# Editing a minibinder against a peptidyl-prolyl cis-trans isomerase

The target was a peptidyl-prolyl cis-trans isomerase.

Target sequence: MQITKHAVVSIDYELKDDEGATIDTSAGGEPLTYLHGAKNIIEGLEKALEGKKAGDSVSVKVSPEEGYGMPDESRVQQVPKEMFQDESQIKVGEQFYAQGPEGEHLTVTIKEVADDHVVIDANHPLAGKNLNFEVTIKEVREASEEEVAHGHVHGPGGHHHE

Starting binder sequence: QSFIINLKGAYKLNLKEQLETRIKEFEFFLKKLKEEGYFTPENMEEIEKEIRKFAFYFMRLARRIKRAEQ

Folding the sequences together gives this model.
Amino acid sequence: MQITKHAVVSIDYELKDDEGATIDTSAGGEPLTYLHGAKNIIEGLEKALEGKKAGDSVSVKVSPEEGYGMPDESRVQQVPKEMFQDESQIKVGEQFYAQGPEGEHLTVTIKEVADDHVVIDANHPLAGKNLNFEVTIKEVREASEEEVAHGHVHGPGGHHHE
Amino acid sequence: QSFIINLKGAYKLNLKEQLETRIKEFEFFLKKLKEEGYFTPENMEEIEKEIRKFAFYFMRLARRIKRAEQ
């Protein structure tokens, strides 16, 4: 069965940046299952999977413009370490709760830890990155009428009468 | 500066708290788009891209939470 609108697709994937660092992977868990044509995944990835079949392998590069955008430099700030309640928790890659200028909820990521300051980043962690997907298509099936109506998949062992 | 990050009361996020905070960020984003009148035919492609980005990140984080509970 080819991947078309209203197909339920299960994929194994590895996502890397241009430096080869792993950003995400399906390894160690279940394949990612999504409803094709329902905007459940990034557009560039969905377009590349159109017409493919179970057993196919696909390489896809998504630019920052089609991915998580370019970083906004105003969202990167240097702050004193004393602003954090527990300095032992300050490690590159750790995420903290913060607030924006309108009191909105924010996630900030630690980008750099120096002797007397910390660089924090309120941009999306994937902003500015090319997204290099390596995909293996594991399964393609037709979506149920309920899955189409709800716009998302139901579990792999879905109940026939429920 | 037009964007000032307030660290008063900041705390380290575990995976579940990261998911909850991302949901609140997305809710605020949609609220601002609605208030500013961005839900127009001209903007639908861009709004769709934001929805897809949130959905993918949400699924990734949810899967990490599920694995951490095993």

All structures and changes in binding described here were predicted by computer, and none was measured experimentally.

1. The first variant carried histidine in place of Lys24, a residue in the binder's first helix that rested against the target's His105. Predicted affinity was about the same, and the starting design remained the parent, the design on which further edits were made. Histidine kept the contact, suggesting that it did not depend on lysine's positive charge.

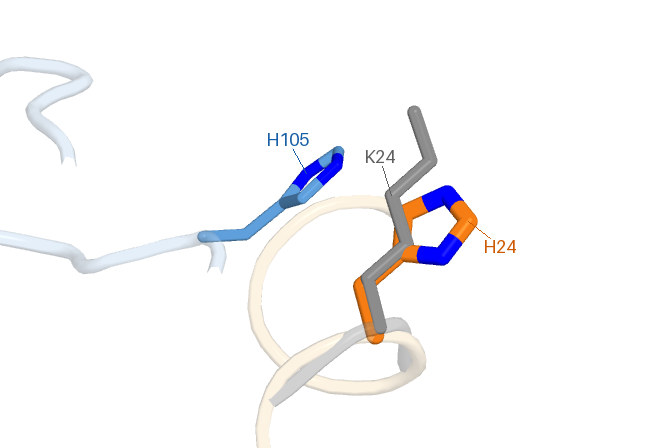
Histidine in place of Lys24 beside target His105, with the old side chain gray, the new one orange and the target blue. The close-ups each come from a single predicted structure, whose polar contacts are dashed; a bond that most other predictions lack is treated as absent in the text.

2. Next came asparagine in place of Leu13 and lysine in place of Phe28. Leu13, in the binder's opening loop, made a backbone hydrogen bond with target Gln95 and also touched Phe96, Tyr97 and Thr107. Phe28, in the first helix, lay against target Glu102 and Glu104. The predicted effect was strongly negative, and both edits were dropped. The binder could not be placed reliably on the target, so no new contacts could be read. Losing hydrophobic packing at either position was a plausible cause.

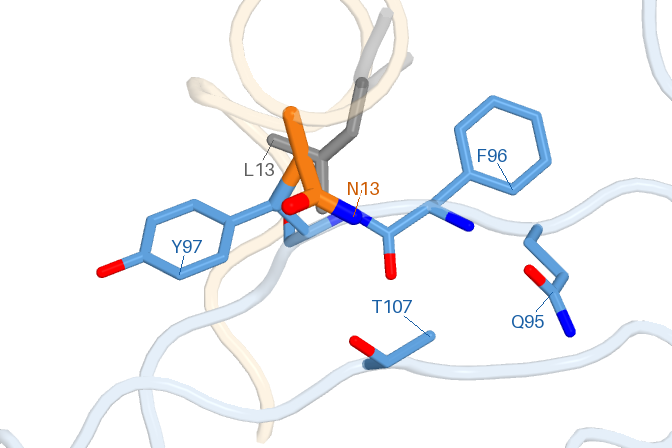
Asparagine in place of Leu13, with target Gln95, Phe96, Tyr97 and Thr107.

3. Alanine in place of Leu7 shortened a loop side chain that touched the target's Val79, Met83, Phe84 and Ile120. This edit was predicted to boost binding, and the variant became the parent. Alanine still reached Val79 and Met83, while the backbone of binder Gly9 gained hydrogen bonds to target Met83 and Gln85. The smaller side chain probably let the loop settle closer.

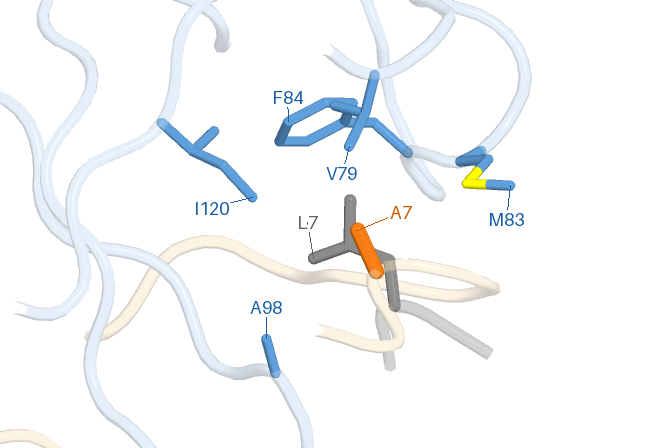
Alanine in place of Leu7, among target Val79, Met83, Phe84 and Ile120.

4. Two edits were made in the first helix: valine in place of Thr21 and lysine in place of Glu36. Thr21 touched target Tyr97, His105, Leu106 and Thr107, whereas Glu36 had no lasting contact. The pair was computed to be unfavorable and was discarded. Valine kept the same neighbors, and lysine found no stable partner. Farther away, binder Arg52 lost its salt bridge to target Glu46 and its hydrogen bond to Ile41, but the contacts at the edited positions did not explain the result.

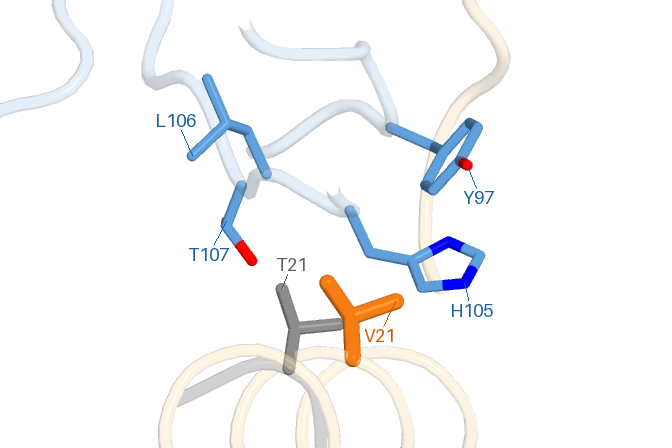
Valine in place of Thr21, with target Tyr97, His105, Leu106 and Thr107.

5. Valine in place of Thr21 was tried again, now with leucine in place of Arg60, a second-helix residue that formed a salt bridge with target Asp24. Predicted affinity was higher, and both edits entered the parent. Valine retained threonine's contacts, leucine lay against Asp24, and binder Arg64 gained a hydrogen bond to the backbone of target Ile23. Nonpolar side chains may have been easier to bury here. The contrast with variant 4 pointed to the accompanying edits, although valine's own contribution remained unknown.

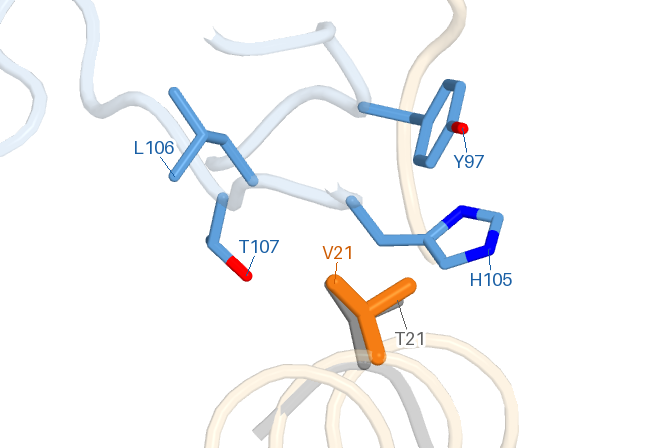
Valine in place of Thr21, facing target Tyr97, His105, Leu106 and Thr107.

6. This variant had isoleucine in place of Lys53, in the second helix. The lysine leaned on target Gly67 and Tyr68 and donated a hydrogen bond to the Gly67 backbone. The predicted effect was neutral, so the parent stood. Isoleucine gave up that bond but kept both neighbors and a hydrogen bond from its own backbone to Tyr68, which apparently sufficed.

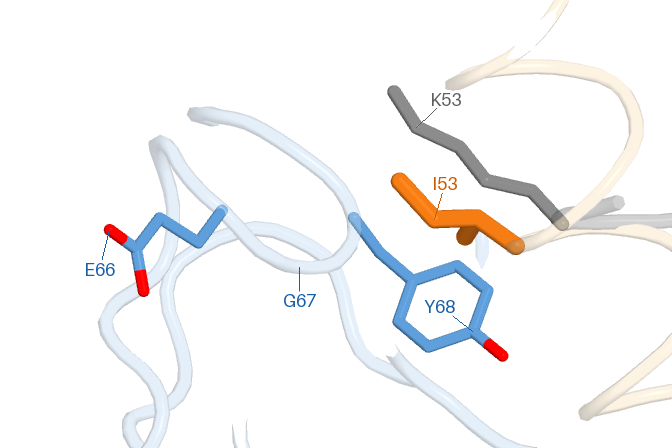
Isoleucine in place of Lys53, near target Glu66, Gly67 and Tyr68.

7. The opening loop received serine in place of Phe3 and asparagine in place of Lys12. Phe3 touched target Arg75, Pro101 and Leu106, while Lys12 lay along target Gln89 and Phe96 and formed a salt bridge with Glu94. Together the edits were expected to hurt, and neither was kept. Serine only grazed the target, asparagine hydrogen-bonded to Glu94 and the Gln95 backbone, and binder Ile5 lost its hold on target Gln77. The new bonds seemingly could not make up for the missing ring, the missing charge or both.

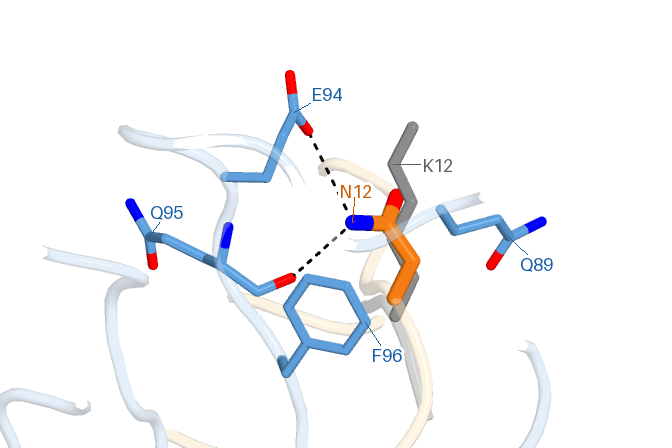
Asparagine in place of Lys12, with target Gln89, Glu94, Gln95 and Phe96.

8. Methionine in place of Phe28 exchanged the ring lying against target Glu102 and Glu104 for a flexible chain. The edit was predicted to diminish binding and was set aside. Methionine merely brushed Glu104, and binder Glu25 lost its hydrogen bond to the backbone of target Thr107. A flat ring may be better at covering the glutamates' carbon chains and keeping this helix seated.

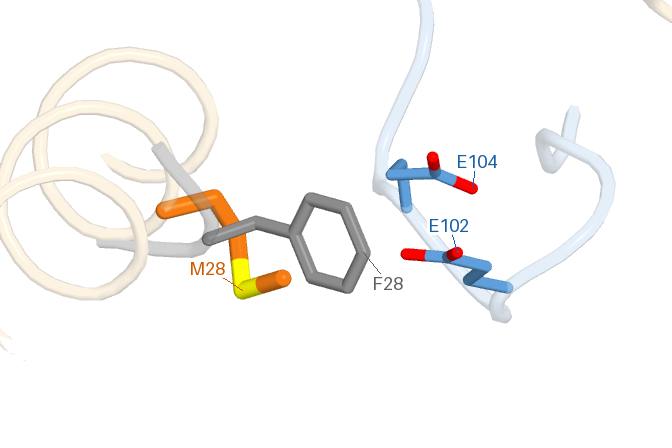
Methionine in place of Phe28, beside target Glu102 and Glu104.

9. Methionine in place of Phe3 was combined with glutamate in place of Lys66. Phe3 sat against target Arg75, Pro101 and Leu106, and Lys66, late in the second helix, just reached target Glu30. Predicted affinity was lower, leaving the parent unchanged. Methionine made only glancing contact with Pro101, glutamate had no steady partner, and binder Ile5 lost target Val108 and Ala122. Removing the ring may again have unsettled the loop, though repulsion from Glu30 could also have contributed.

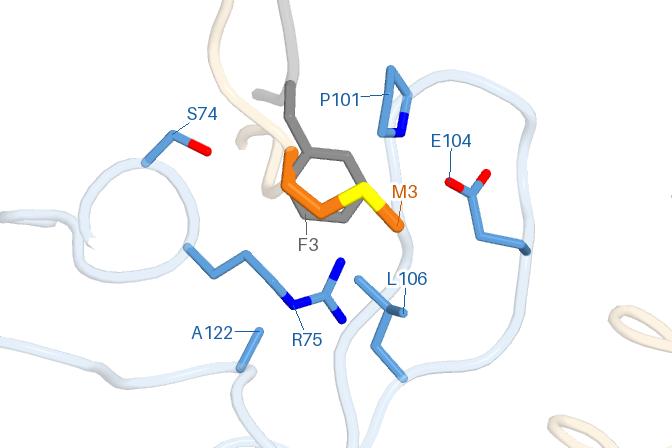
Methionine in place of Phe3, with target residues including Arg75, Pro101 and Leu106.

10. The next variant had valine in place of Ala10 and glutamine in place of Arg67. Ala10, in the loop, touched target Phe84 and made backbone hydrogen bonds with Met83 and Gln85. Arg67, in the second helix, formed a salt bridge with target Asp24, bonded to the Thr25 backbone and covered Gly28 and Gly29. The combination was computed to be unfavorable and was not retained. Valine kept the backbone bonds and added contact with target Met83 and Phe96, but glutamine only skimmed the surface. The lost arginine contacts, or a loop displaced by the bulkier valine, could account for this.

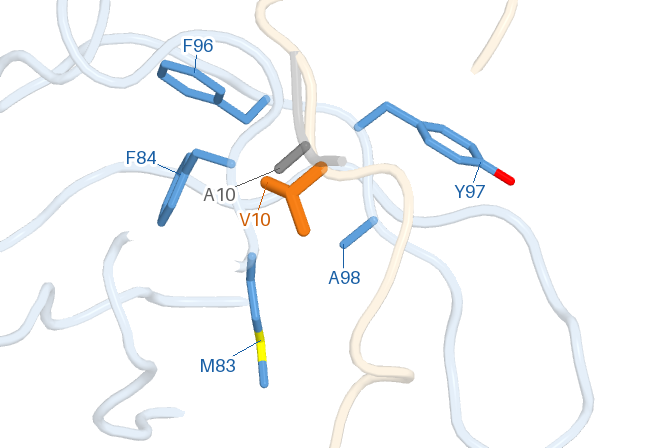
Valine in place of Ala10, near target Met83, Phe84 and Phe96.

11. Tyrosine in place of Phe28 came with aspartate in place of Arg52. Phe28 rested on target Glu102 and Glu104, and Arg52, in the second helix, touched target Lys39 and bonded to its backbone. Predicted affinity hardly moved, and the parent was kept. Tyrosine stayed on Glu104 and hydrogen-bonded to Glu102, while aspartate remained beside Lys39. This fitted a preference for a ring at position 28, although the two edits might have offset each other.

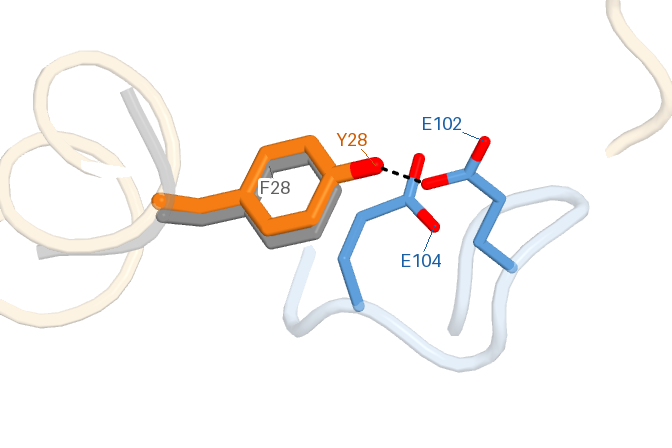
Tyrosine in place of Phe28, beside target Glu102 and Glu104.

12. Serine in place of Val21 was paired with glutamine in place of Arg52. Val21 nestled among target Tyr97, His105, Leu106 and Thr107, and Arg52 met target Lys39. The predicted effect was negative, so neither edit went forward. Serine made only a hydrogen bond to Thr107, whereas glutamine bonded to the backbones of target Lys39 and Ile41 and touched Ile42. Losing the packing that both threonine and valine had supplied was a likely cause, but it was not tested alone.

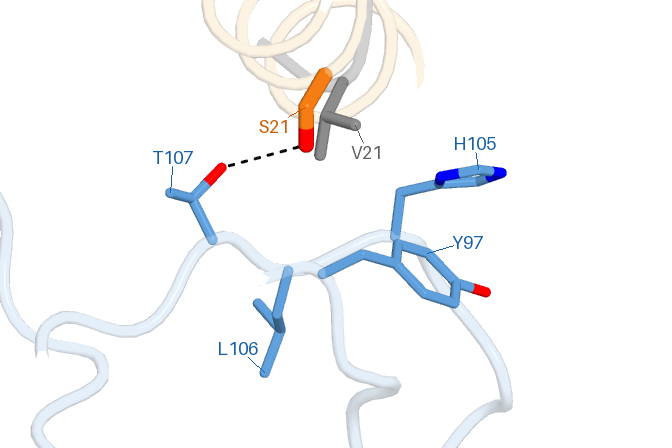
Serine in place of Val21, with target Tyr97, His105, Leu106 and Thr107.

13. Each helix received an edit: alanine in place of Arg22 and leucine in place of Arg63. Arg22 touched target Thr107 and Pro125, while Arg63 lay on target Leu32 and bonded to the backbones of Glu30 and Pro31. The pair was expected to help, and this variant became the parent. Alanine made no lasting contact, and leucine kept only Leu32. Leucine may have suited that nonpolar neighbor, and arginines are costly to withdraw from water, but the contacts offered no clear explanation.

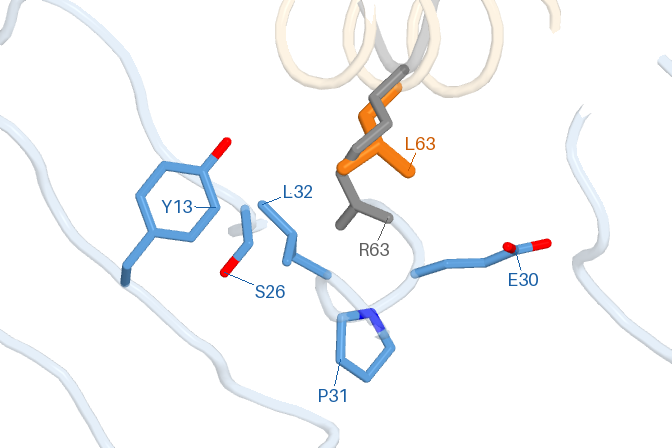
Leucine in place of Arg63, near target Glu30, Pro31 and Leu32.

14. Isoleucine in place of Phe56 altered a second-helix residue that sat against the target's Ile41, Ile42 and Phe133. Predicted affinity was much lower, and the edit was rejected. The new side chain touched both target isoleucines but no longer met Phe133. Hydrophobicity alone seemed insufficient at a site that probably called for the reach and shape of an aromatic ring.

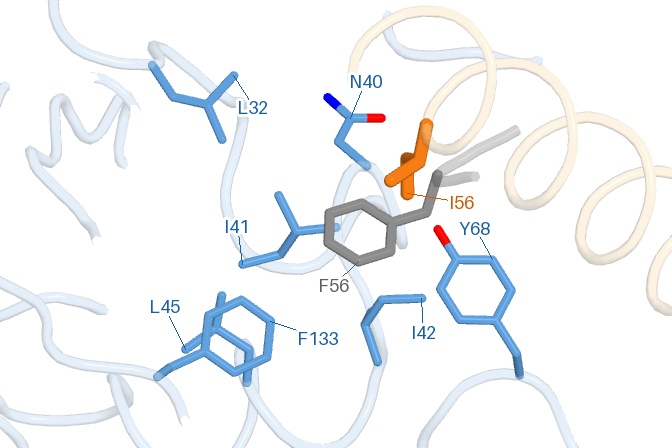
Isoleucine in place of Phe56, among target residues including Ile41, Ile42 and Phe133.

15. Isoleucine in place of Leu13 was tested with arginine in place of Phe56. Leu13 touched target Gln95, Phe96, Tyr97 and Thr107, and Phe56 touched target Ile41, Ile42 and Phe133. These edits were predicted to diminish binding and were dropped. Isoleucine kept the backbone bond to Gln95 but lost Thr107. Arginine touched Ile42 and bonded to the backbone of target Gly67, leaving Ile41 and Phe133. The missing Phe133 contact was again a plausible cause, though either edit could have mattered.

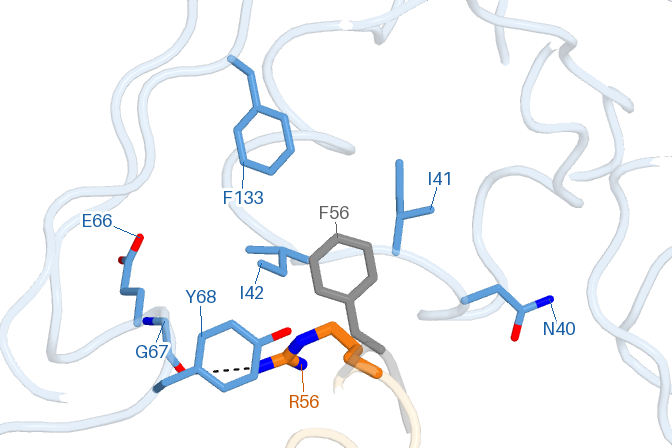
Arginine in place of Phe56, with target Ile41, Ile42, Gly67 and Phe133.

16. Tyrosine in place of Glu48 changed a second-helix residue that formed a salt bridge with target Lys39. The edit was computed to be roughly neutral, and the parent stayed as it was. Tyrosine found no steady partner, suggesting that the salt bridge had contributed little.

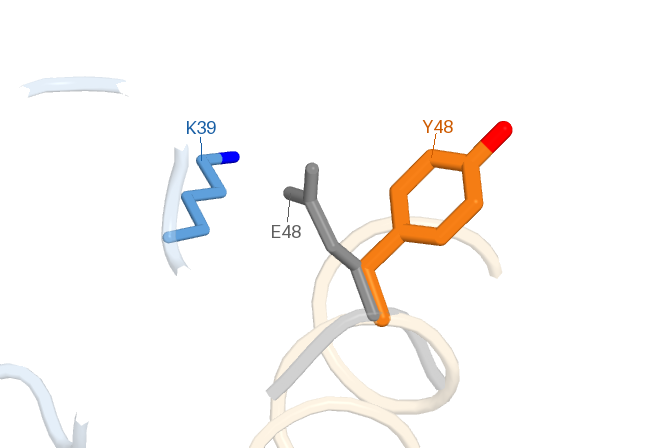
Tyrosine in place of Glu48, with target Lys39.

The best design was variant 13, whose predicted affinity was much higher than that of the starting binder. It carried alanine in place of Leu7 and Arg22, valine in place of Thr21, and leucine in place of Arg60 and Arg63.

Final binder sequence: QSFIINAKGAYKLNLKEQLEVAIKEFEFFLKKLKEEGYFTPENMEEIEKEIRKFAFYFMLLALRIKRAEQ

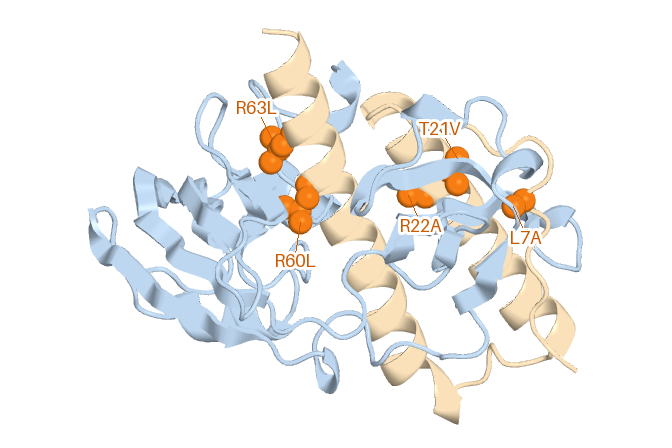
The final complex, with the target pale blue, the binder pale orange and the side chains that differ from the start as orange spheres.

Against this target, the predictions favored an opening loop whose backbone bonded to target Gln77, Met83, Gln85, Gln95, Tyr97 and Gln99. In that binder loop, a small alanine suited position 7, and paired edits gave more tentative support to keeping Phe3, Ala10, Lys12 and Leu13.

In the binder's helices, the clearest preference was for phenylalanine at 56, reaching target Phe133, followed by an aromatic ring at 28 against target Glu102 and Glu104. Paired edits also favored a branched valine at 21, alanine at 22, leucines at 60 and 63, and arginine at 67 beside target Asp24. Binder positions 24, 48 and 53 each tolerated the substitution tried. Overall, the predictions argued against removing the interface's phenylalanine rings or trading close nonpolar packing for polar side chains, even ones that made new hydrogen bonds.